# Side-chain swaps in a nanobody against a DUF4404 family protein

The target is a DUF4404 family protein from a Verrucomicrobiota bacterium, possibly a single domain of it.

Target sequence: MRLSFIRELRQTMIQETIKQIESRIENSESLPPERRNELLGLLAKLQSETRELAKTHNDQAQSIVGFTQIATHEATRSQRDARLVKLASQGLRQSVEEFEASHPKLAQIVNTISTTLSNSGI

Starting nanobody, numbered sequentially along the chain: QVQLVETGGGLVQAGGSLRLSCATSGFISRNDLVGWYRQAPGKERELVASIFGETIRIYADSVKGRFTISRDNAKNTISLEMNSLKPDDTAVYYCNIDRLGGDSRTNWGQGTQVTVSS

A model of the two together, with the target as the first chain:
Amino acid sequence: MRLSFIRELRQTMIQETIKQIESRIENSESLPPERRNELLGLLAKLQSETRELAKTHNDQAQSIVGFTQIATHEATRSQRDARLVKLASQGLRQSVEEFEASHPKLAQIVNTISTTLSNSGI
Amino acid sequence: QVQLVETGGGLVQAGGSLRLSCATSGFISRNDLVGWYRQAPGKERELVASIFGETIRIYADSVKGRFTISRDNAKNTISLEMNSLKPDDTAVYYCNIDRLGGDSRTNWGQGTQVTVSS
């Protein structure tokens, strides 16, 4: 089995998940334009950092983007539940905790996304 | 719309265990967020546990370490294993399937009653 095929599969799965998150944010009527633009910028950085992480920690990279998807979904509902947004955001922060020392940029990006999502829903 | 049938509730002493099951009429996809919610009298319905895909699980703080959510895709079922039950866990428990392209949680079953006596 070729290493380039495995790497392409991993990158495609992460890219597809992040594109789904971006589409949800772009189509959200509940997000102010400034907050939408901030989140899209953070997601571009997340894509780059999780692509690199997936080379050595694929399961954890998939988990980080999966929690981001859940947190985004809960934060962009027209009638959001702040308790669910908080729980999903906590899961997202926890998913990156083991990488705070080794991947501080990734951890900072994830924590900023988590905070932004927690503050965005009305 | 997917039909949801909850089973496994009952009366149990504090410290006891129950296993809830949710049978669904349709297939559960990887893009479905599936979960268990509960509602006690006079309270709002609250999340207990949810599962996304194979490995991503979210639990309410009040049930972490005591409850375990799982899914069996071959049987189209979602389960909630409840251990170390407390009187505060008394509620009607509902399952729900939430597609991550959607907006509202509107498809609920009849629920199953869990009563934990002291």

All structures and outcomes here are computed predictions, not laboratory measurements.

1. The first candidate carries F52Y in CDR2 and D103E in CDR3. F52 rests on target I70, while D103 hydrogen-bonds to target R77 and S78. Computed binding goes up, and this candidate becomes the template for further swaps. Y52 also reaches target G66 and Q69, and the longer E103 forms a salt bridge with target R24 while holding the S78 backbone. Either added reach could explain the gain.

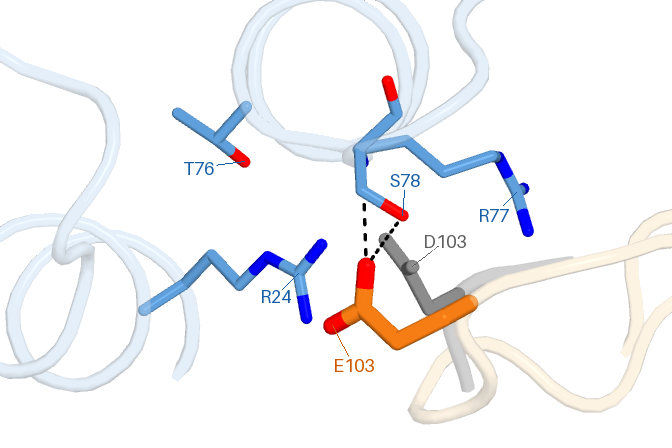
D103E beside target R24, R77 and S78, with the old side chain gray, the new one orange and target residues blue. These views use one predicted model apiece and draw its polar contacts as dashes; the text goes by what most predictions agree on, which may be fewer bonds.

2. Next come L33T in CDR1 and Y59D in CDR2. L33 lies against target I70, and Y59 grazes target L87. Computed binding drops sharply, and the model cannot place the binder reliably. Both swaps bring more polar groups near hydrophobic residues, a plausible cost.

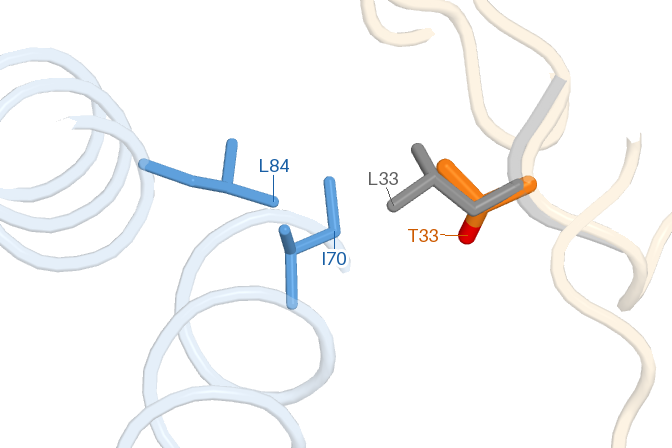
L33T overlaid on the template's pose, near target I70 and L84.

3. I58A is paired with E103L. I58 nestles among target F67, I70, L84, L87 and A88, while E103 holds target R24 and S78. The pair is computed to be strongly unfavorable, leaving no dependable pose. Alanine probably underfills the hydrophobic patch, and leucine cannot form a salt bridge.

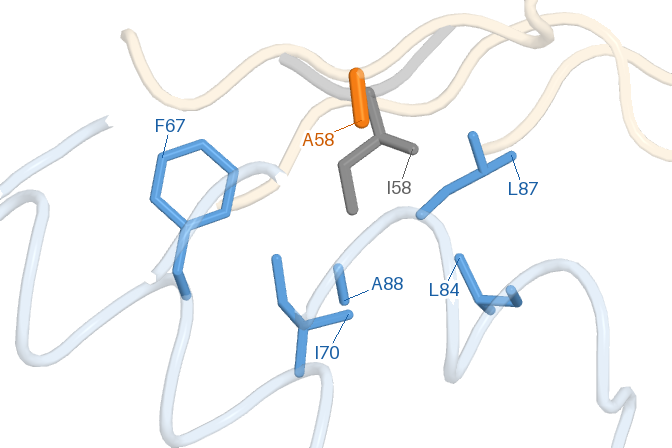
I58A overlaid on the template's pose, among target F67, I70, L84, L87 and A88.

4. L100Y and G102H both alter CDR3, where L100 leans on target Q69 and H73 and the G102 backbone bonds to target R77. Computed binding goes down. Y100 keeps the same partners and H102 adds a backbone bond to target H73, but binder R30 loses target M13 and binder I58 loses target L84. The bulkier loop may disturb the fit elsewhere.

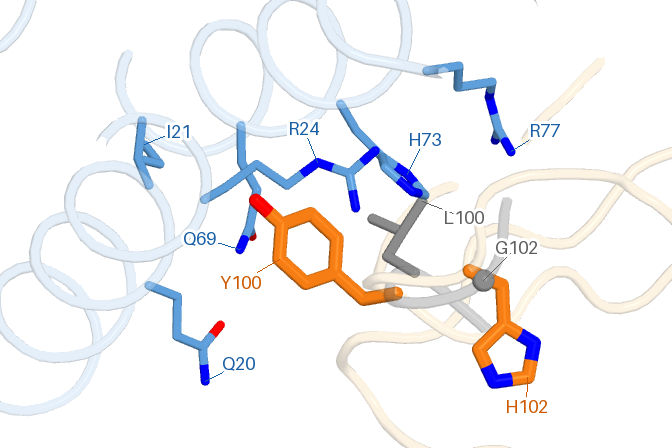
L100Y and G102H with target R24, Q69, H73 and R77.

5. This candidate combines Y52L and G102M. Y52 covers target G66, Q69 and I70, and G102 bonds to target R77 through its backbone. A large fall in computed binding follows. The binder shifts, putting L52 against target F67, L87 and A88, while M102 only brushes target H73 and R77. An aromatic ring at 52 may help hold the template's orientation.

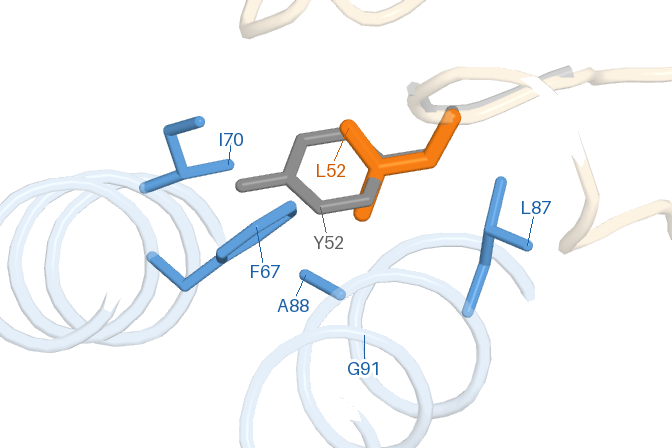
Y52L near target F67, L87 and A88, with the old binder overlaid on the new pose.

6. Y52F removes the hydroxyl from the ring lying on target G66, Q69 and I70. D98N neutralizes a CDR3 residue that pairs with target R77 and sits near the like-charged target E74. Computed binding goes down steeply, with no reliable placement. Phenylalanine supported a pose in the starting design, so the lost charge is the likelier cause.

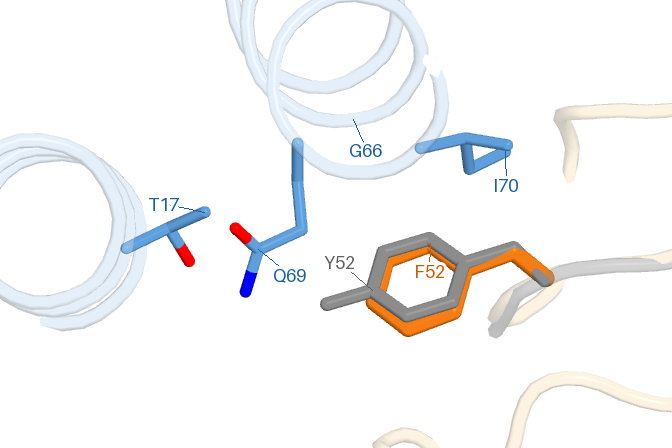
Y52F overlaid on the template's pose, near target G66, Q69 and I70.

7. The swaps here are R30F and R105K. R30, in CDR1, touches target M13, and R105, in CDR3, forms a salt bridge with target E74. Together they are computed to be very unfavorable, and the pose becomes uncertain. Lysine keeps the charge but may miss arginine's reach, though the new phenylalanine could also be responsible.

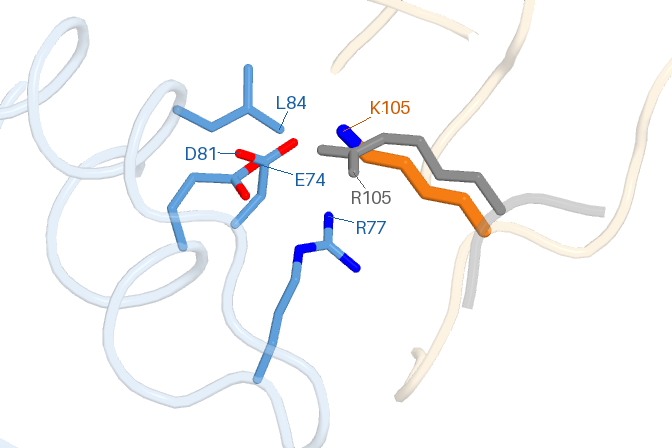
R105K with target E74, R77, D81 and L84.

8. Y59V accompanies D98W, changing a light touch on target L87 and the salt bridge to target R77. Computed binding falls a long way. The binder adopts a different pose, with W98 on target I70, L87 and A88 and V59 making no lasting contact. Unable to pair with arginine, tryptophan seems drawn to the hydrophobic patch instead.

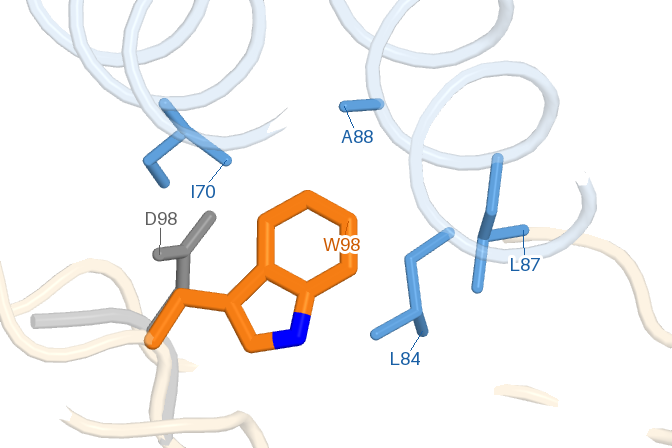
D98W near target I70, L87 and A88, with the old binder overlaid on the new pose.

9. D98E lengthens the partner of target R77, and L100M replaces the leucine on target Q69 and H73. The combination is computed to be strongly unfavorable. Yet E98 keeps the salt bridge and gains target H73, and M100 retains leucine's partners. Binder R30, I58 and E103 lose target M13, L84 and S78, respectively, but these changes hardly explain so large a drop.

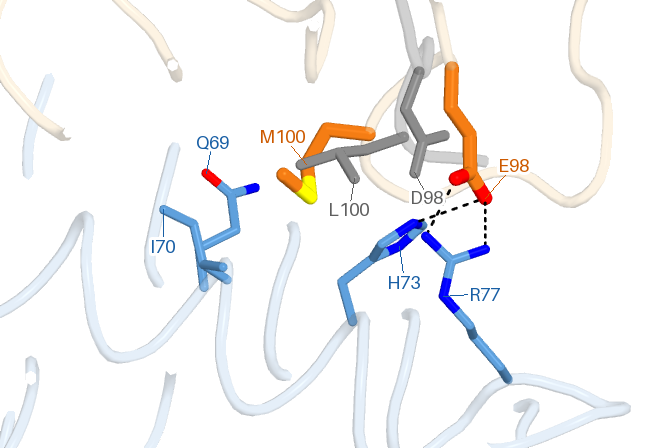
L100M and D98E with target Q69, I70, H73 and R77.

10. L100M returns, now with S104D. L100 contacts target Q69 and H73, while S104 skims target R77 and Q79. Computed binding goes up, making this the new template. The flexible M100 extends to target I70, and D104 stays just within reach of target R77, whose charge may suit it. Because methionine is accommodated here, D98E is the likelier liability in candidate 9.

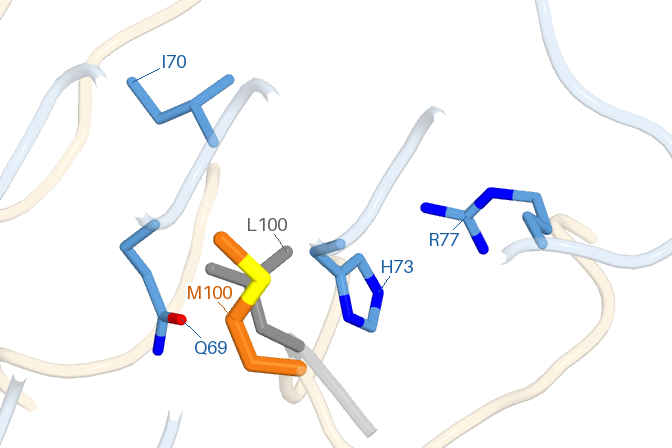
L100M with target Q69, I70, H73 and R77.

11. L33S shrinks a side chain touching target I70, and R105E reverses the charge facing target E74. Computed binding declines sharply, and no clear pose emerges. Serine presumably gives up hydrophobic contact, while glutamate would repel target E74, even with the positive R77 nearby.

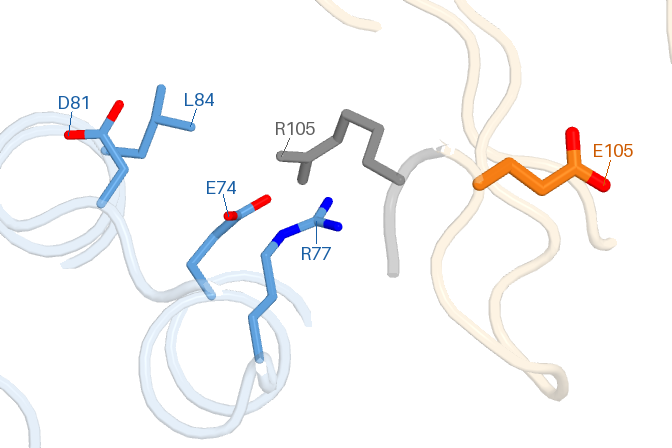
R105E with target E74, R77, D81 and L84.

12. L33I and I58Y alter the residues that share target I70, with I58 also meeting target F67, L84, L87 and A88. This candidate is computed to be highly unfavorable, and its placement is unresolved. Both side chains remain largely hydrophobic, so shape may matter: isoleucine branches closer to the backbone than leucine, and tyrosine could crowd the patch.

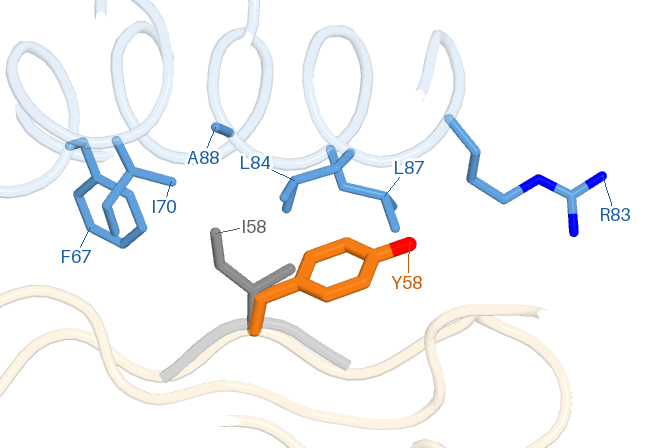
I58Y overlaid on the template's pose, among target F67, I70, L84, L87 and A88.

13. Y52W enlarges the ring on target G66, Q69 and I70, while R57H replaces a residue in faint contact with target F67. Computed binding is essentially unchanged, so the template stays. W52 adds target T17, H57 makes no persistent contact, and binder R30 loses a salt bridge to target E16. There appears to be room for a larger aromatic group.

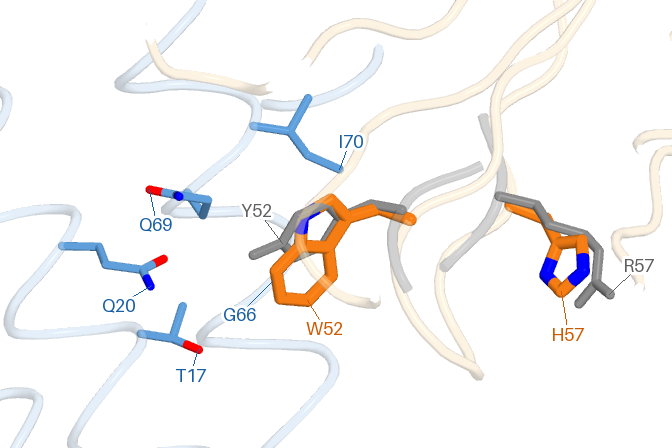
Y52W and R57H with target T17, G66, Q69 and I70.

14. I58T is combined with R105K, changing the residue in the target's hydrophobic patch around F67 and L87 and the partner of target E74. Computed binding goes down heavily, without a trustworthy pose. Threonine keeps the branching but brings a hydroxyl to a nonpolar surface. R105K also appears in candidate 7, so either swap may be at fault.

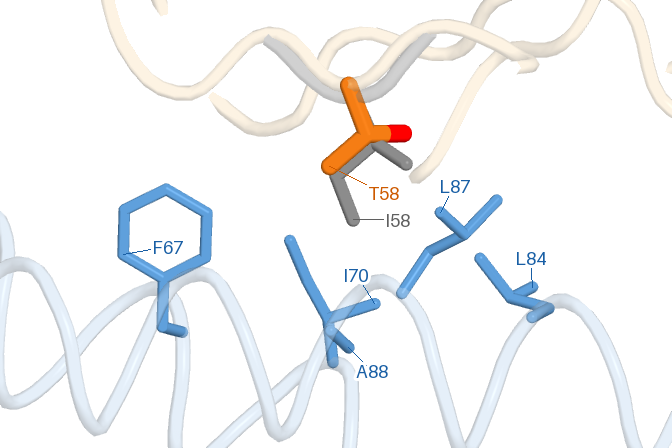
I58T overlaid on the template's pose, among target F67, I70, L84, L87 and A88.

15. R30N comes with G102P. R30 contacts target M13 and E16, and the G102 backbone now bonds to target R24. Computed binding holds about level, and the template is retained. N30 loses steady contact, P102 only grazes target R24, and binder R105 loses target E74. In possible compensation, binder G101 bonds to target R24 and H73, and binder D104 pairs with R24.

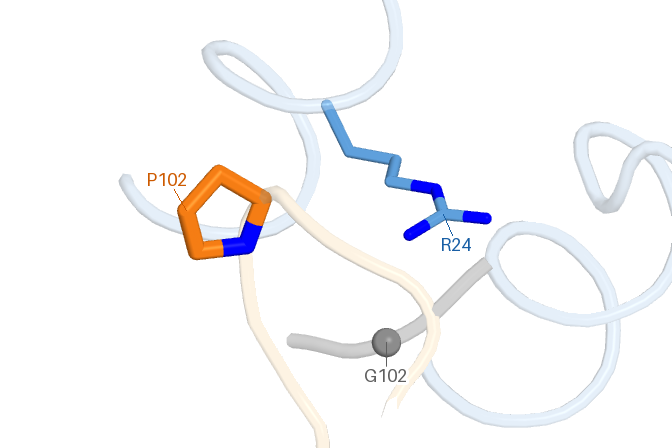
G102P near target R24, with the old binder overlaid on the new pose.

16. G53R adds a side chain at a CDR2 position with no regular target contact, and M100I replaces the methionine on target Q69, I70 and H73. The pair is computed to be favorable and is carried forward. R53 hydrogen-bonds to target T17, I100 keeps target Q69 and H73, and the binder's G101 backbone bonds to H73. These new bonds may outweigh lost contacts, including that of binder I58 with target L84.

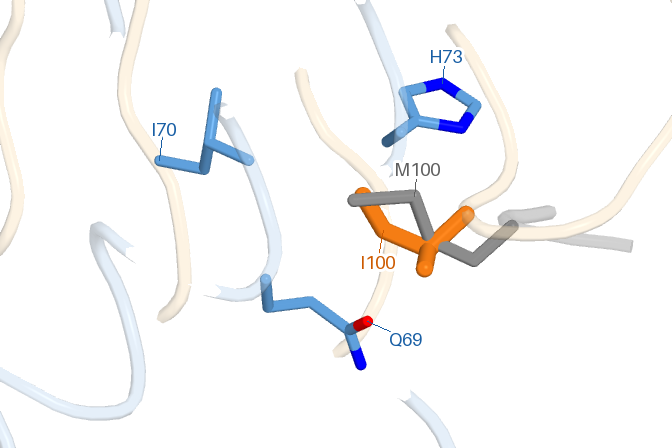
M100I with target Q69, I70 and H73.

Candidate 16 is the best design overall, with a confidently modelled interface and computed binding far above the start. It carries F52Y, G53R, L100I, D103E and S104D.

Final sequence: QVQLVETGGGLVQAGGSLRLSCATSGFISRNDLVGWYRQAPGKERELVASIYRETIRIYADSVKGRFTISRDNAKNTISLEMNSLKPDDTAVYYCNIDRIGGEDRTNWGQGTQVTVSS

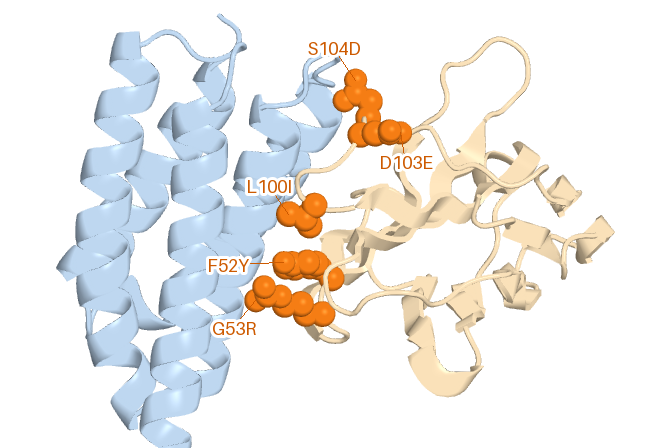
The final complex, with the target pale blue, the binder pale orange and side chains that differ from the start as orange spheres.

The predictions favor a binder that covers the target's helical hydrophobic patch at F67, I70, L84, L87 and A88, using L33, I58 and their neighbors L47 and I56. Binder position 52 suits an aromatic ring over target G66, Q69 and I70, with R53 reaching target T17. Position 100 suits a medium-sized nonpolar side chain against target Q69 and H73.

Around that core, the predictions favor complementary charges: binder D98 for target R77, R105 for target E74, and E44 for target R83. Acidic residues at binder 103 and 104 accompany gains, although neither keeps a steady contact in the final model.

The changes to avoid are smaller, more polar or differently shaped side chains at binder 33 and 58, leucine at 52, and replacements of D98 or R105, even conservative ones. Since swaps always come in pairs, these preferences are inferred from patterns across candidates.